# Designing a minibinder against Bacillus diamine N-acetyltransferase

The target is diamine N-acetyltransferase from Bacillus.

Target sequence: MNVQLKVVTRENWEEALKLQVKENQLKFVPSVAVSLAKVYIKPDGDNVEYIPFSIYVGDLMVGFVMHAVVRETSDMYWINGFIIDQKQHYKKVLI

Starting binder: EIIRMSERQQQLAAVLRVLFRRMGRDTESLTAVREGDRVFLIFDTNRGTPTVTIRGPEISYRFRPN

The two are predicted to dock like this:
Amino acid sequence: MNVQLKVVTRENWEEALKLQVKENQLKFVPSVAVSLAKVYIKPDGDNVEYIPFSIYVGDLMVGFVMHAVVRETSDMYWINGFIIDQKQHYKKVLI
Amino acid sequence: EIIRMSERQQQLAAVLRVLFRRMGRDTESLTAVREGDRVFLIFDTNRGTPTVTIRGPEISYRFRPN
């Protein structure tokens, strides 16, 4: 299994926006667009750095996850917007 | 109590192994434990034991050296 995390950039962000979230997860998980907006808006304060990642298996983008780091604590992190594309669930590409 | 991970938790764990590896931490074993309304994913790595807390939609972790 060749799972890679690649930072979302101007080269892959539009593909990330097309990731499809399962209906039962829509009320729990923000869209990729909302997660990327947090990078600019910083709704949790200026001391929180957001790093958006696309998730790849080989050359295929299968998901998205955003890593948030609280700079001043150095040991506090959380995960935002964890999404696995709906079309990839039946293939079990990450399990 | 030790539990079996759900499919979503297993997917998250696979992604976190890669994230922790980017941070120089290779996961040697993984245990899932439930306490009340929280699930903890405990990653035993070559450089410490990050513990991921899942409470509903909230996912966070702390890495504490020694």

Nothing here is measured in the lab: structures and binding effects alike are computational predictions.

## The end of helix 1 and strand 4

Step 1 makes two mutations in binder helix 1, L19I and R22P. L19 rests against target L5, F53 and H67, while R22 touches L5 and F53 and hydrogen-bonds to the L5 backbone. Predicted affinity falls sharply, and the complex cannot be modelled reliably. Proline probably disrupts the helix and isoleucine may fit poorly, but their effects cannot be separated.

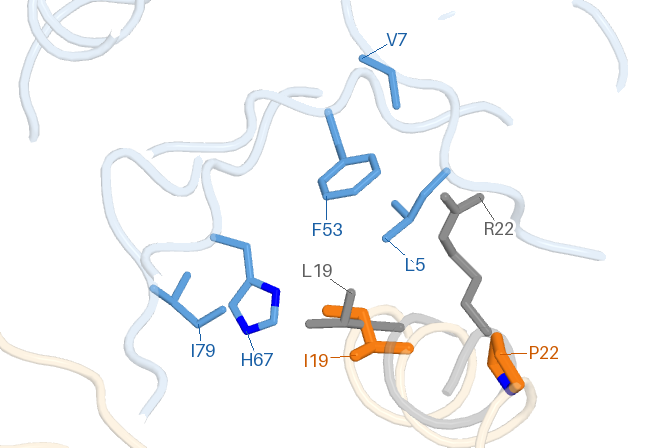
L19I and R22P near target L5, F53 and H67, with old side chains gray, new ones orange and target residues blue. The close-ups each come from a single predicted structure, whose polar contacts are dashed; a bond that most other predictions lack is treated as absent in the text.

Step 2, M23Q, replaces a methionine lying against target Y77. This variant scores far above the starting design and becomes the template for further mutations. Q23 only grazes target H67, and binder P57 leaves target F28, so the contacts do not explain the gain.

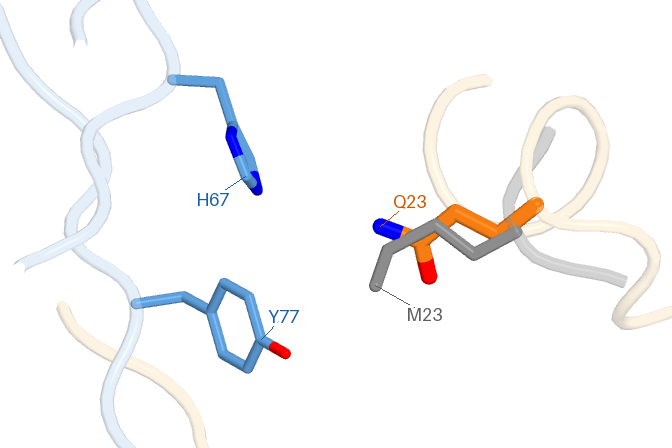
M23Q with target H67 and Y77.

Step 3 is F63W in binder strand 4, where the template's phenylalanine contacts target Y77. Predicted affinity is lower. W63 makes a backbone hydrogen bond with target D75 instead, while binder Q10 and A14 lose target I95 and L94. The larger ring may shift the whole binder, and F63 stays.

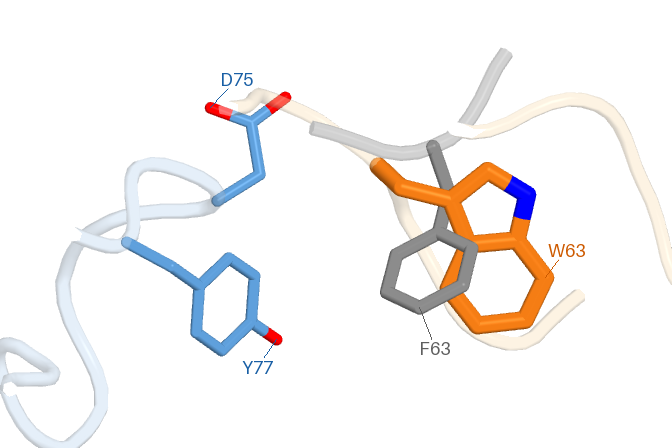
F63W with target D75 and Y77.

## The N-terminus and the start of helix 1

Step 4, R8S, changes an arginine that leans on target F82 and hydrogen-bonds to its backbone. It underperforms badly in silico. S8 has no lasting contact, and binder S60 loses target W78. Serine is probably too short to offer anything in place of the arginine's interactions.

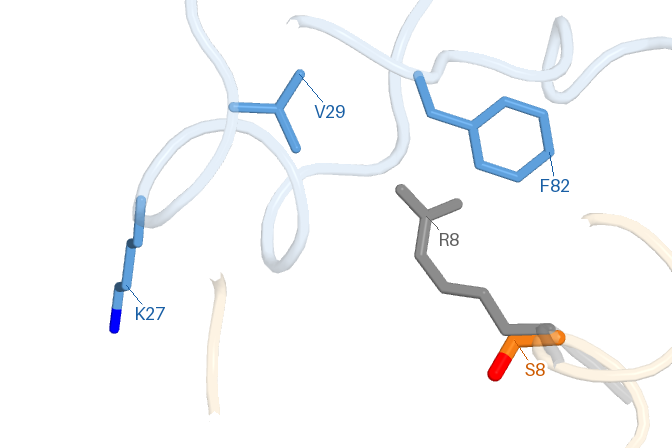
R8S with target K27, V29 and F82.

Step 5 is E1S, at a binder terminus with no stable target contact. Predicted affinity rises, and S1 joins the template. The serine makes no stable contact either, though binder S60 now meets target M76. Any benefit is presumably indirect.

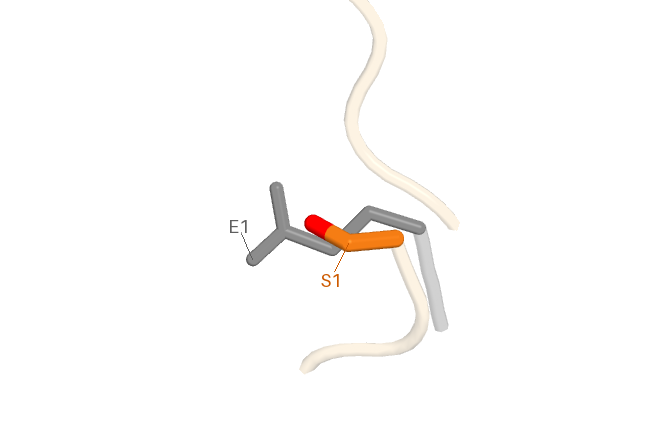
E1S, with no target residue close enough to draw.

Step 6 combines R8E and Q11E. R8 engages target F82, and Q11 lies against target I84 and L94. The pair is predicted to improve binding, and both are carried forward. E8 trades F82 for a salt bridge with target K22 and a contact with H89. E11 retains I84 and L94 and hydrogen-bonds to H89, while binder E7 gains a salt bridge with target K92. Acidic side chains seem to suit this lysine- and histidine-bearing region, although neither mutation can be credited alone.

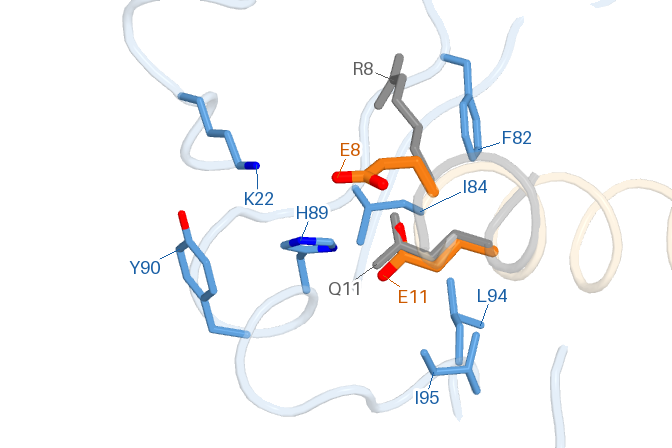
R8E and Q11E with target K22, F82, I84, H89 and L94.

## The target's N-terminal strand and the D75 loop

Step 7, V18A, shortens a binder side chain that covers target V3, Q4 and L5. Predicted affinity is essentially unchanged, and the template keeps valine. A18 reaches only V3, suggesting that the other contacts from this position add little.

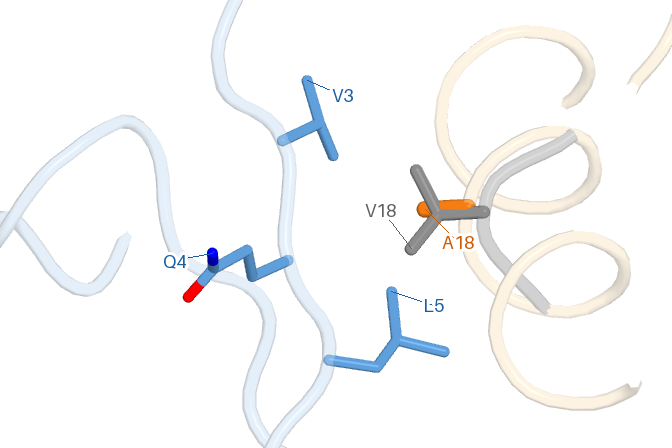
V18A with target V3, Q4 and L5.

Step 8 is L19K, replacing the leucine seated on target L5, F53 and H67. It scores far below the template, and no trustworthy binding mode emerges. Burying a charge against this largely nonpolar patch is probably costly.

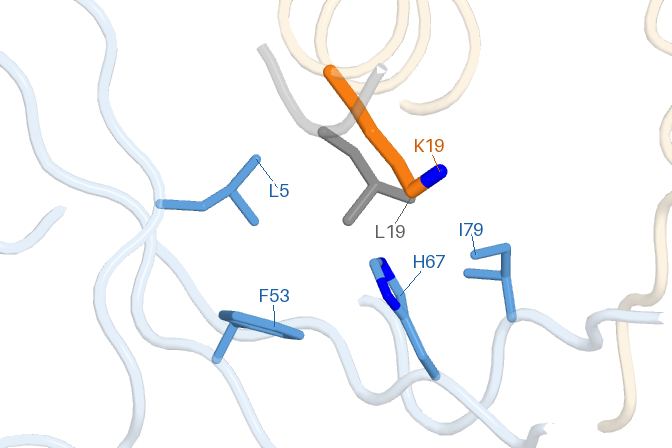
L19K with target L5, F53, H67 and I79.

Step 9, R62N, alters a strand 4 arginine that touches target M76 and forms a salt bridge with D75. The variant scores level with the template and is not adopted. N62 holds on to M76 alone, so the salt bridge looks dispensable, as solvent-exposed ones often are.

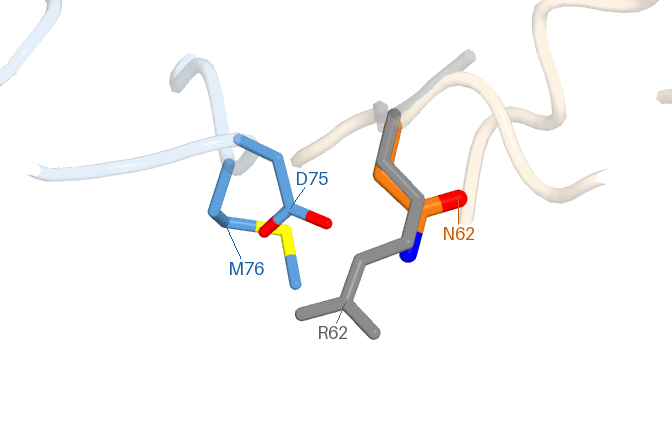
R62N with target D75 and M76.

Step 10 pairs V18I with R62N. V18 contacts target V3, Q4 and L5, and R62 contacts target D75 and M76. Predicted affinity falls steeply. I18 retains V3 and L5, N62 only brushes D75, and binder S60 loses target W78. Since R62N alone is neutral, suspicion falls on V18I or the combination. Position 18 may tolerate losing bulk more easily than gaining it.

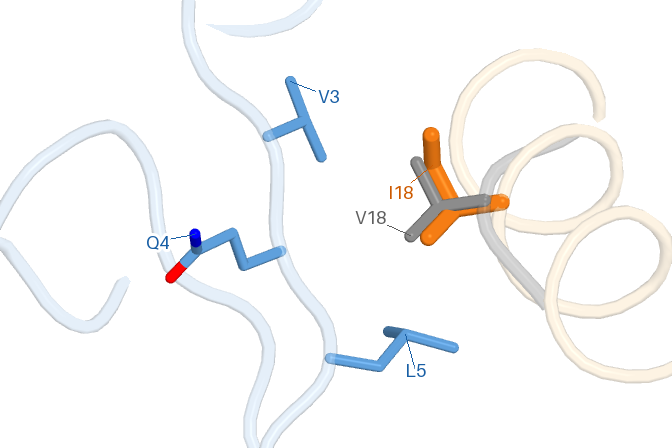
V18I with target V3, Q4 and L5.

## Along the binding face of helix 1

Step 11 is E11L. The binder's glutamate sits among target I84, H89 and L94 and hydrogen-bonds to H89. The mutation is predicted to impair binding severely. L11 touches target M1 and I84, and the helix contacts rearrange: binder E7 loses its K92 salt bridge, V15 leaves target F82 and gains L5, and V18 leaves target V3. The polar link to H89 may help hold the helix in place, which leucine cannot do.

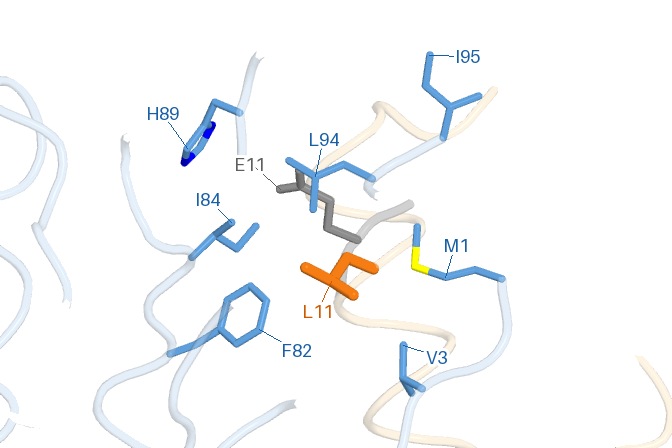
E11L with target M1, I84, H89 and L94.

Step 12, R22M, replaces the arginine that lies on target L5 and F53 and hydrogen-bonds to the L5 backbone. Predicted affinity holds about steady, and R22 remains. M22 touches both residues without the hydrogen bond, while binder V15 gains target L5 and P57 regains target F28. The bond appears unnecessary.

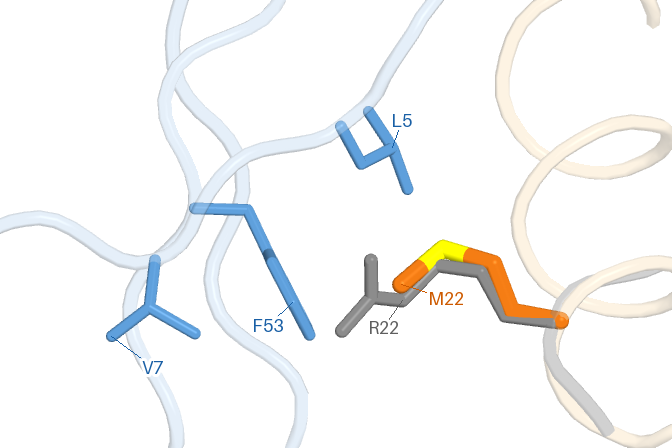
R22M with target L5, V7 and F53.

Step 13, R22G, removes that side chain from target L5 and F53 altogether. This variant performs about as well as the template in silico and is not kept. G22 has no persistent contact, so even the packing here seems optional. The loss in step 1 therefore more likely reflects proline's effect on the backbone, L19I, or both.

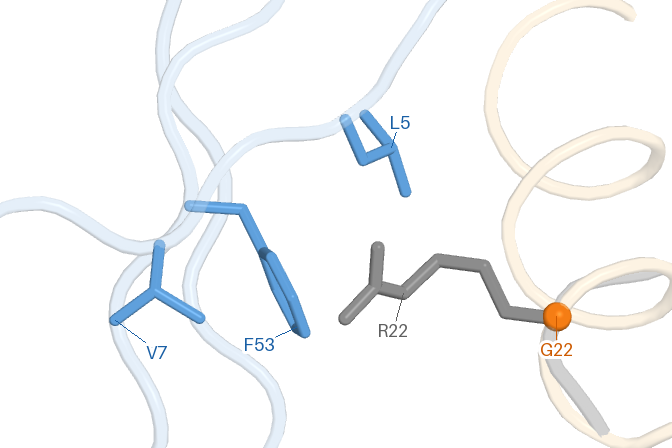
R22G with target L5, V7 and F53.

Step 14 combines L16F and R62H. L16 rests on target I79, and R62 engages target D75 and M76. Predicted affinity is much lower. F16 still touches I79, but H62 makes no regular contact and binder S60 loses target M76. This step alone cannot say which mutation is responsible.

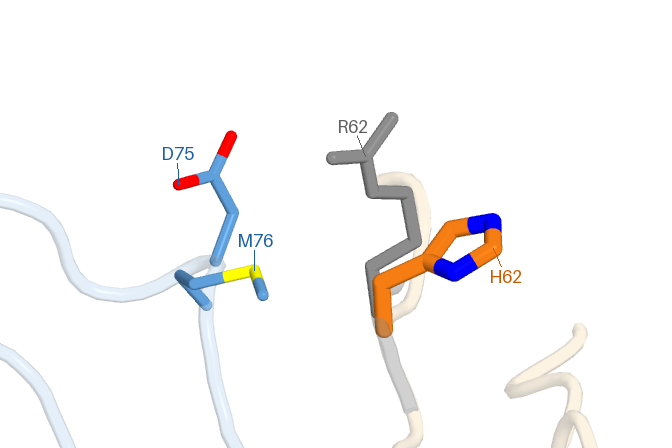
R62H with target D75 and M76.

Step 15 makes L16F by itself, again replacing the leucine on target I79. It too scores far below the template. F16 keeps I79, but binder L19, S60 and Y61 lose target F53, M76 and I79, respectively. The ring probably crowds the space where helix and strand meet the target, which could be enough to explain step 14.

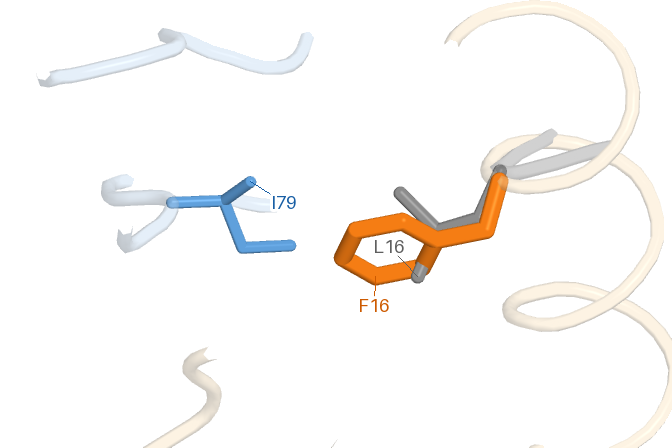
L16F with target I79.

Step 16 is L19Q, at the binder leucine touching target L5, F53 and H67. Predicted affinity falls a long way, and the model finds no dependable placement for the binder. Even an uncharged polar group seems unwelcome. Together with the lysine and isoleucine variants, this suggests that the site needs leucine's nonpolar character and perhaps its shape, although L19I comes only alongside R22P.

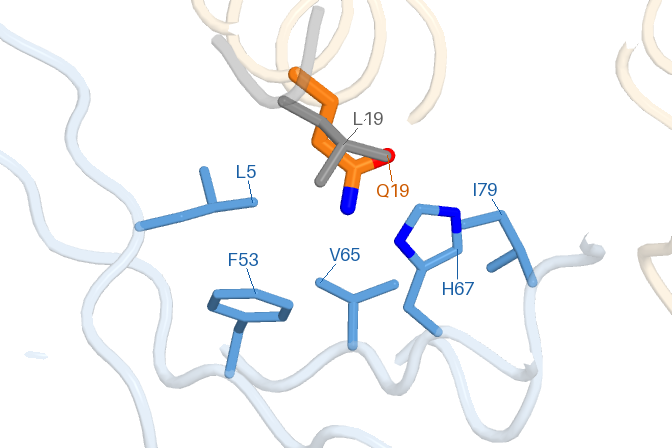
L19Q with target L5, F53, V65, H67 and I79.

## The whole interface

The best design is the template from step 6, carrying E1S, R8E, Q11E and M23Q. Its predicted affinity is far higher than that of the starting binder, and its interface is modelled with confidence.

Final binder: SIIRMSEEQQELAAVLRVLFRRQGRDTESLTAVREGDRVFLIFDTNRGTPTVTIRGPEISYRFRPN

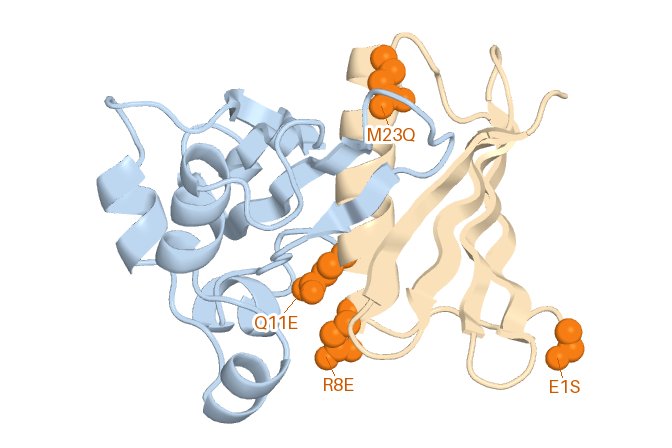
The final complex, with the target pale blue, the binder pale orange and side chains that differ from the start as orange spheres.

The predictions favor a helix with a closely fitted nonpolar face: binder L19 against target L5, F53 and H67, and binder L16 against target I79. Binder L12 and V15 extend that face over target F82, though neither is varied here. Near the start of the helix, they favor glutamates at 7, 8 and 11, facing target K92, K22 and H89.

Alongside the helix, strand 4 pairs with the target backbone through binder I59 and Y61, also untested, and phenylalanine is preferred to tryptophan at 63. Glutamine at 23 and serine at 1 are favored for reasons the contacts leave unclear. Positions 22 and 62 look more forgiving, and 18 accepts alanine.

The predictions argue against polar or charged residues at 19, an aromatic ring at 16, serine at 8 and leucine at 11. Isoleucine at 18 and proline at 22 are also best avoided, though the evidence for each comes from a double mutant.